The target is a bacteriocin immunity protein from Schleiferilactobacillus.

Target sequence: MSKPSITEQTQALFSDMYTILGPEFPKIRGFLLQAYKDLDRNAPQVIIARLTNTIYQESLGKRPAYPQQFEDDLAALGRLMTSNGYGYVLGYDWRNRYY

Starting binder: SLEDELDPELIKLLKKAKAAYGDNEKMYKYVKKALKKLEKLVKKEKNPMKKEIYEVMRKYVEAWIKDKEENGKPSIIYFYPFMALN

The two are predicted to dock like this:
Amino acid sequence: MSKPSITEQTQALFSDMYTILGPEFPKIRGFLLQAYKDLDRNAPQVIIARLTNTIYQESLGKRPAYPQQFEDDLAALGRLMTSNGYGYVLGYDWRNRYY
Amino acid sequence: SLEDELDPELIKLLKKAKAAYGDNEKMYKYVKKALKKLEKLVKKEKNPMKKEIYEVMRKYVEAWIKDKEENGKPSIIYFYPFMALN
């Protein structure tokens, strides 16, 4: 069995994150649906950065605890950004967000 | 690679924090040390591109620490870019 592409791995993680988050997280669930759709026409690293920047902003201040599997999926998204994505996320335009 | 161009002590601390994922107290130890290093690097860095990178890294590390202290179980969203370190 061949190794899944970065896009395929990202799709699986976005789908898992959406399933894990119940309807009590409607904003993040909405952003996940848009990000999943955007993977069809964009590099996965760009969409991962856009989604995670958005979740970053939604997480600021007092917030409910995210389910542990959602946290593990975020960590896995970070691992997909190995080497080349590091500079893109950290040194790039924070305005790359869904709102 | 970008991590080859950044301060090696900072990168070592962040790699130790990454390796401690799942143990928030151990991560906290290394993330606090990384913040102290970042505060110095931001002040002394002359290259404007590297300075901006250190400022963004400081923002992430500060947010992780604040989340740890306020919520007890910090979200990896404030550390996730460092999960890309080897």

Nothing here is measured experimentally; all structures and binding effects are computational predictions.

## Candidate 1

Consider Y to M at binder position 60 with M to F at 83. Do they raise, lower, or preserve binding? They lower it, as predicted. Both methionine and tyrosine at 60 lie against target Y56 and W94, but F83 keeps only target A75 and loses G78. A rigid ring may fit there less well than a flexible chain, though either mutation could be responsible.

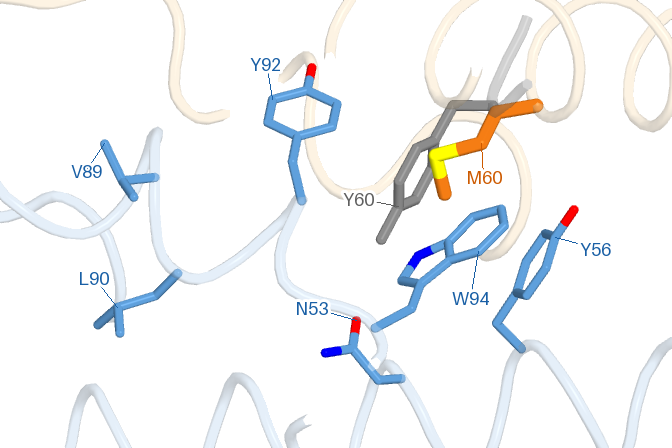
Y to M at position 60 near target Y56 and W94, with the old side chain gray, the new orange and target residues blue. In every panel, a dashed line is a polar contact in that particular model; the text goes by what most predictions agree on, which may be fewer bonds.

## Candidate 2

Is complex formation favoured or disfavoured by S to A at position 75? Disfavoured, in the model. This loop serine hydrogen-bonds to target E71 and rests against Y66. Alanine, lacking the hydroxyl, loses both contacts, and binder K73 also loses its bond to target Q68. The serine probably helps position the loop.

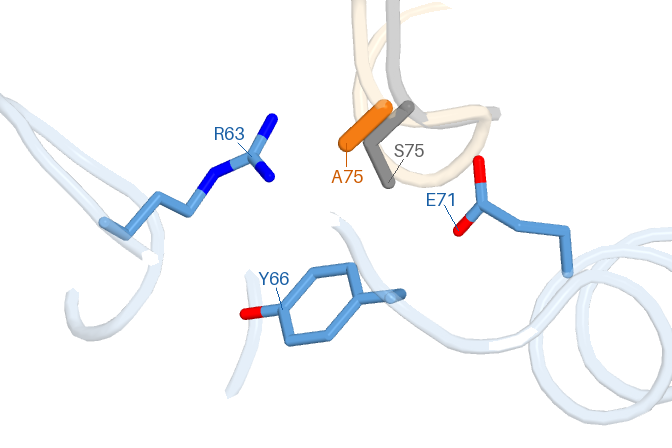
S to A at position 75, with target R63, Y66 and E71.

## Candidate 3

Is I to R at position 76 something I'd regret ordering? Probably; predicted binding gets much worse. In the binder's fourth helix, I76 nestles against target E71 and L74 and bonds to E71 through its backbone. With arginine, the binder cannot be placed reliably, suggesting that a long, charged side chain suits this spot poorly despite the nearby acid.

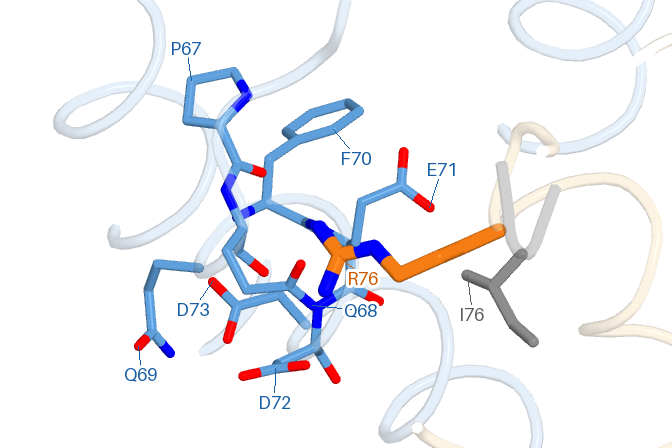
I to R at position 76, overlaid on the parent's pose near target E71 and D72.

## Candidate 4

Are D to Q at position 67, I to P at 76 and A to I at 84 harmful or helpful? Very harmful, the prediction suggests, and no dependable complex emerges. Glutamine cannot keep binder D67's salt bridge to target R63. Proline lacks a backbone NH and may disrupt the bond to target E71, while isoleucine adds bulk near target M81 and T82. Their effects cannot be separated.

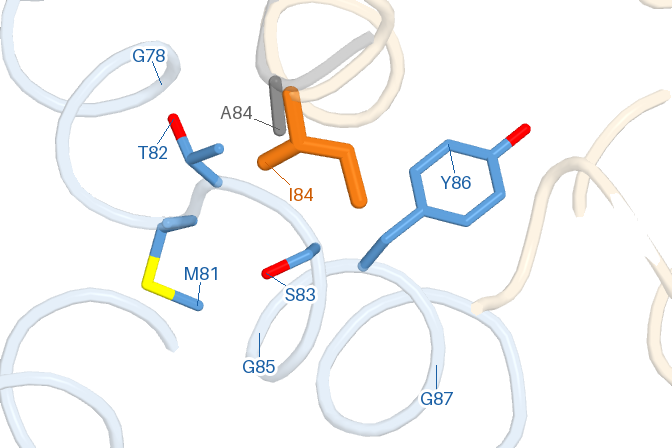
A to I at position 84, overlaid on the parent's pose near target G78, M81 and T82.

## Candidate 5

Consider L to A at position 2, E to L at 52 and L to E at 85. What happens to binding? It is predicted to fall sharply. None of the original residues contacts the target consistently, and the new E85 only grazes target R79 and T82. Binder Y80 gains a hydrogen bond to target N53 and leaves G78. These small shifts do not explain so large a loss.

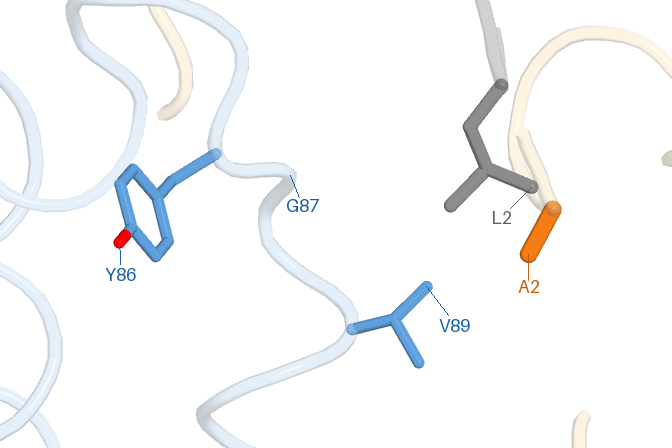
L to A at position 2, with target Y86, G87 and V89.

## Candidate 6

Does Y to Q at position 78 favour or disfavour the complex? It strongly disfavours it, by computation. This fourth-helix tyrosine lies against target Y56 and S59 and hydrogen-bonds to the backbone of S59 and L60. The variant's placement is uncertain. Glutamine can also form hydrogen bonds, so the ring's surface and reach are probably what it lacks.

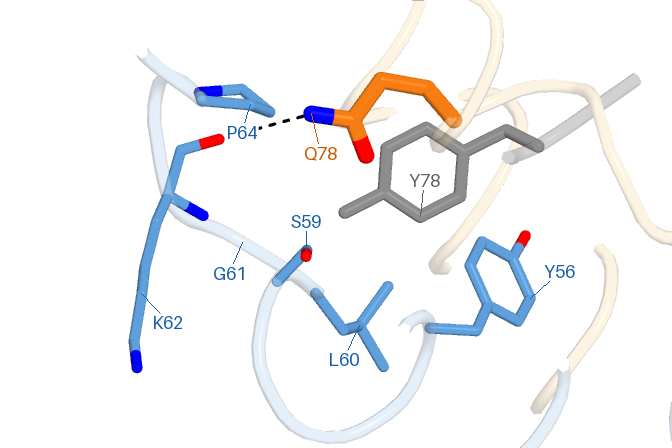
Y to Q at position 78, with target Y56, S59 and L60.

## Candidate 7

Would I regret ordering L to I at position 2 with I to E at 77? Probably; expected binding is far weaker, with no trustworthy arrangement of the pair. Binder L2 has no lasting target contact, whereas I77 sits among target T52, I55, Y56 and L74. Burying a charge in that largely hydrophobic patch is the likelier problem.

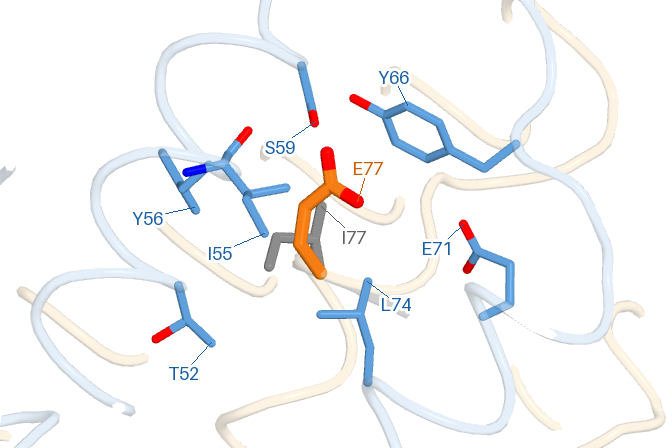
I to E at position 77, overlaid on the parent's pose near target T52, I55, Y56 and L74.

## Candidate 8

Is K to E at position 59 with Y to R at 60 harmful or helpful? Helpful, according to the prediction. Both third-helix positions give up target W94. Binder E59 only brushes target Y56, while R60 stays against it and adds a hydrogen bond to N53. Binder Y80 trades its bond to target T52 for contact with L77. Arginine's long chain and polar tip may suit this site, but neither mutation is tested alone. This candidate replaces the starting binder as the parent.

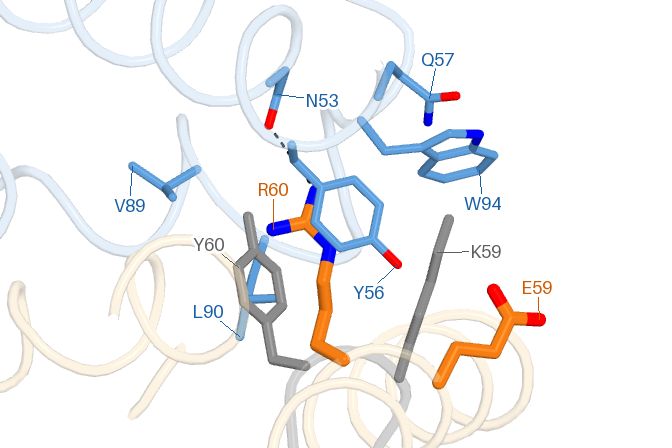
K to E at position 59 and Y to R at 60, with target N53, Y56 and W94.

## Candidate 9

Consider P to E at position 74. Does it raise, lower, or preserve binding? It lowers modelled binding. The loop proline only skims target R63, and glutamate finds no regular partner. Binder K73 gains contacts with target A65 and the R63 backbone, but comes close to R63's positive charge. That repulsion, or a looser loop, may outweigh the gains.

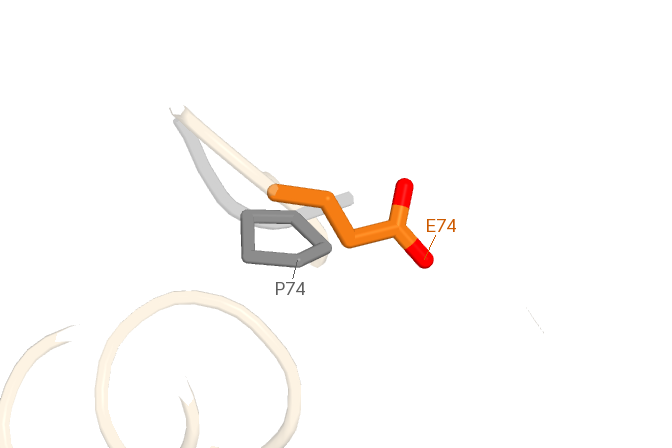
P to E at binder position 74.

## Candidate 10

Is complex formation favoured by L to P at position 2, R to M at 60 and A to P at 84? No, it is predicted to be heavily disfavoured, and the binder's position becomes uncertain. Methionine cannot reproduce arginine's bond to target N53, and proline at 84 may distort the fourth helix. No single cause is established.

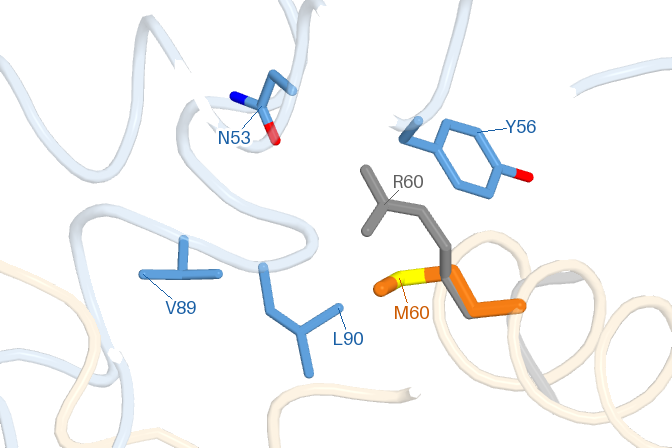
R to M at position 60, overlaid on the parent's pose near target N53 and Y56.

## Candidate 11

Is E to W at position 3 with I to T at 77 an order I'd regret? Probably; computed binding drops steeply. Binder W3 gains contacts with target Y88 and Y92. However, T77 keeps target I55 and adds Y66 while losing T52, Y56 and L74, and binder Y78 leaves target R63. Smaller, more polar threonine likely fills the patch poorly.

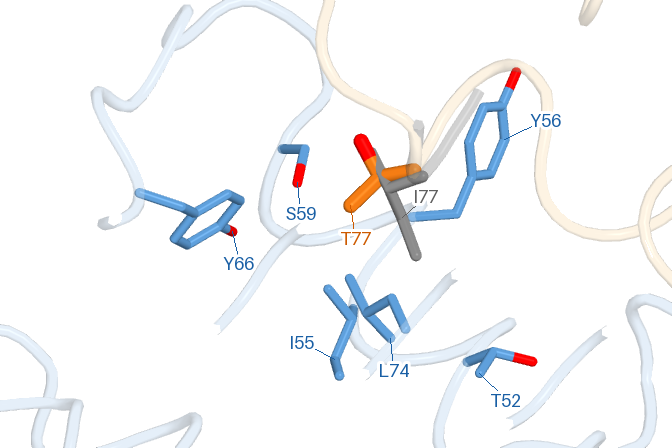
I to T at position 77, with target I55, Y56, Y66 and L74.

## Candidate 12

Is S to A at position 75 with L to I at 85 harmful or helpful? Very harmful, in the model. Alanine still meets target R63 but again forfeits the bond to E71, and binder Y80 leaves target L77. Binder A84 and I85 reach target Y88, and binder E52 forms a salt bridge with target R95, yet these gains apparently fail to compensate.

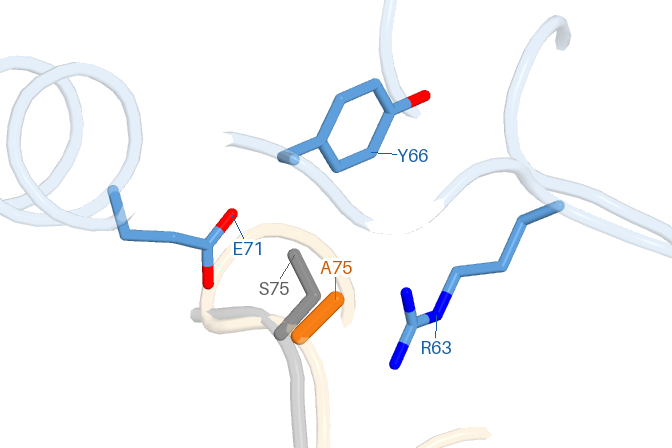
S to A at position 75, beside target R63, Y66 and E71.

## Candidate 13

Consider Y to M at position 80. Does binding rise, fall, or hold? It is predicted to rise. The parent's tyrosine touches target T52, L77 and G78, having already lost its hydrogen bond to T52. Methionine settles against target T52 and L74 instead, and its flexible, nonpolar chain may fit this surface more easily. This becomes the parent, retaining E59 and R60.

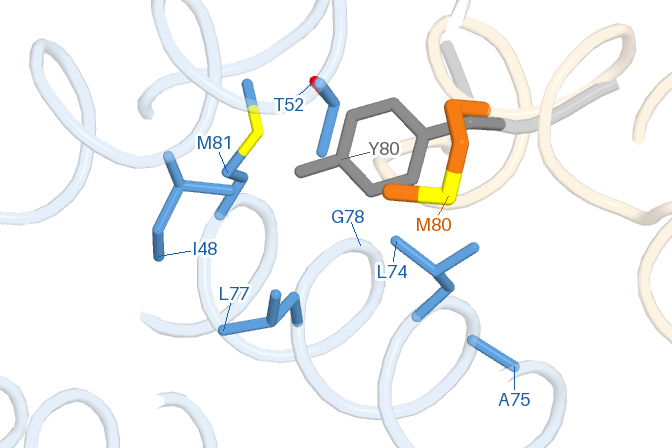
Y to M at position 80, with target T52, L74, L77 and G78.

## Candidate 14

Do Y to Q at position 21, R to L at 60 and F to Y at 82 favour or disfavour the complex? They greatly disfavour it in the prediction, which yields no reliable structure. In the parent, Y21 bonds to target D72 and touches A75, binder R60 bonds to target N53, and binder F82 meets target Y88 and Y92. With all these sites altered, the cause stays open.

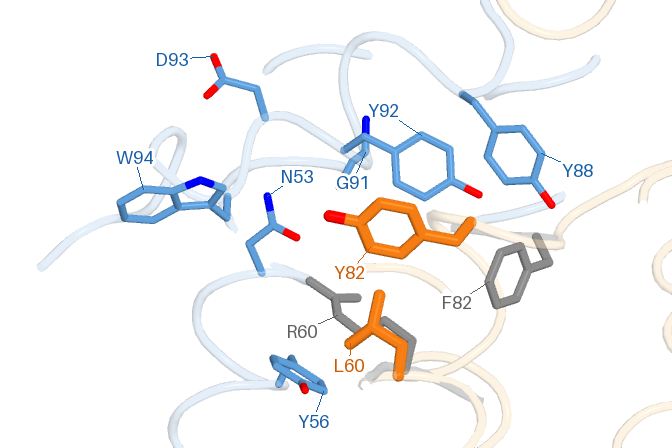
F to Y at position 82 and R to L at 60, overlaid on the parent's pose near target N53, Y56, Y88 and Y92.

## Candidate 15

Would I regret ordering K to Q at position 73? Not really; expected binding is about the same. Glutamine keeps the loop's backbone bond to target R63 and loses the bond to Q68, while binder M80 gains contact with target L77. The Q68 bond seems dispensable here. The parent keeps its lysine.

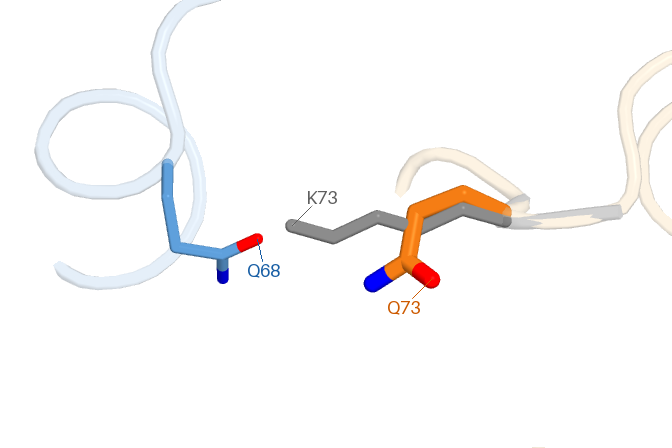
K to Q at position 73, with target Q68.

## Candidate 16

Are E to K at position 55, A to L at 63 and N to D at 86 harmful or helpful? Helpful, by prediction, and all are kept. In the third helix, leucine presses against target Y56, which alanine hardly reaches. Binder D86 makes fuller contact with target T82, while position 55 still has no stable partner. Better coverage of target Y56 is a plausible cause, though not isolated. Binder R60 loses its bond to target N53, so that bond appears unnecessary.

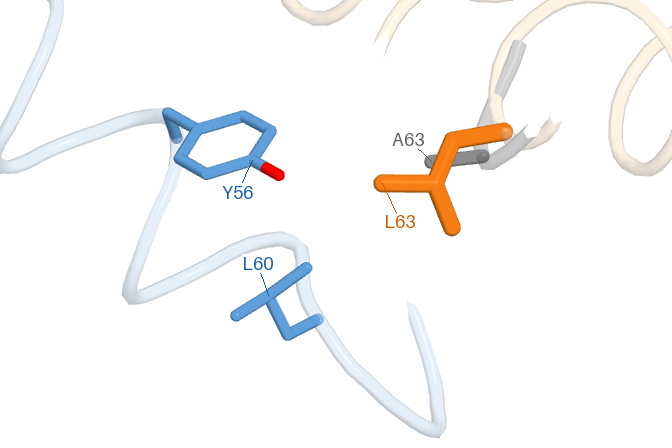
A to L at position 63, with target Y56 and L60.

## What this target wants

Candidate 16 is the best design, with predicted binding far better than the starting binder's. It carries K to E at position 59, Y to R at 60, Y to M at 80, E to K at 55, A to L at 63 and N to D at 86.

Its sequence: SLEDELDPELIKLLKKAKAAYGDNEKMYKYVKKALKKLEKLVKKEKNPMKKEIYKVMRERVELWIKDKEENGKPSIIYFMPFMALD

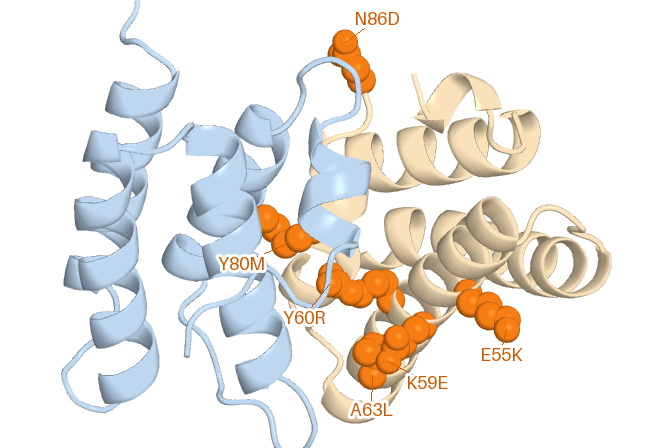
The whole complex, with the target pale blue, the binder pale orange and side chains that differ from the start as orange spheres.

The predictions favour an interface centred on the binder's fourth helix. Nonpolar I76, I77 and M80 cover the patch around target T52, I55 and L74, while binder Y78 offers a ring to target Y56 and a hydrogen bond to the S59 backbone. From the third helix, the long arginine at 60 and the hydrophobic leucine at 63 also cover target Y56. Binder F82 and M83 extend the nonpolar surface to target Y92 and A75, respectively.

Around that centre, the favoured designs keep a hydroxyl at binder position 75 for target E71, an acid at 67 for target R63, a tyrosine at 21 for target D72, and proline at 74 in the loop. The predictions argue against charge at 76 or 77, shrinking 77, and removing the ring at 78 or the hydroxyl at 75. They also caution against new prolines in the fourth helix, although that warning, like those for 77, rests on combined mutations.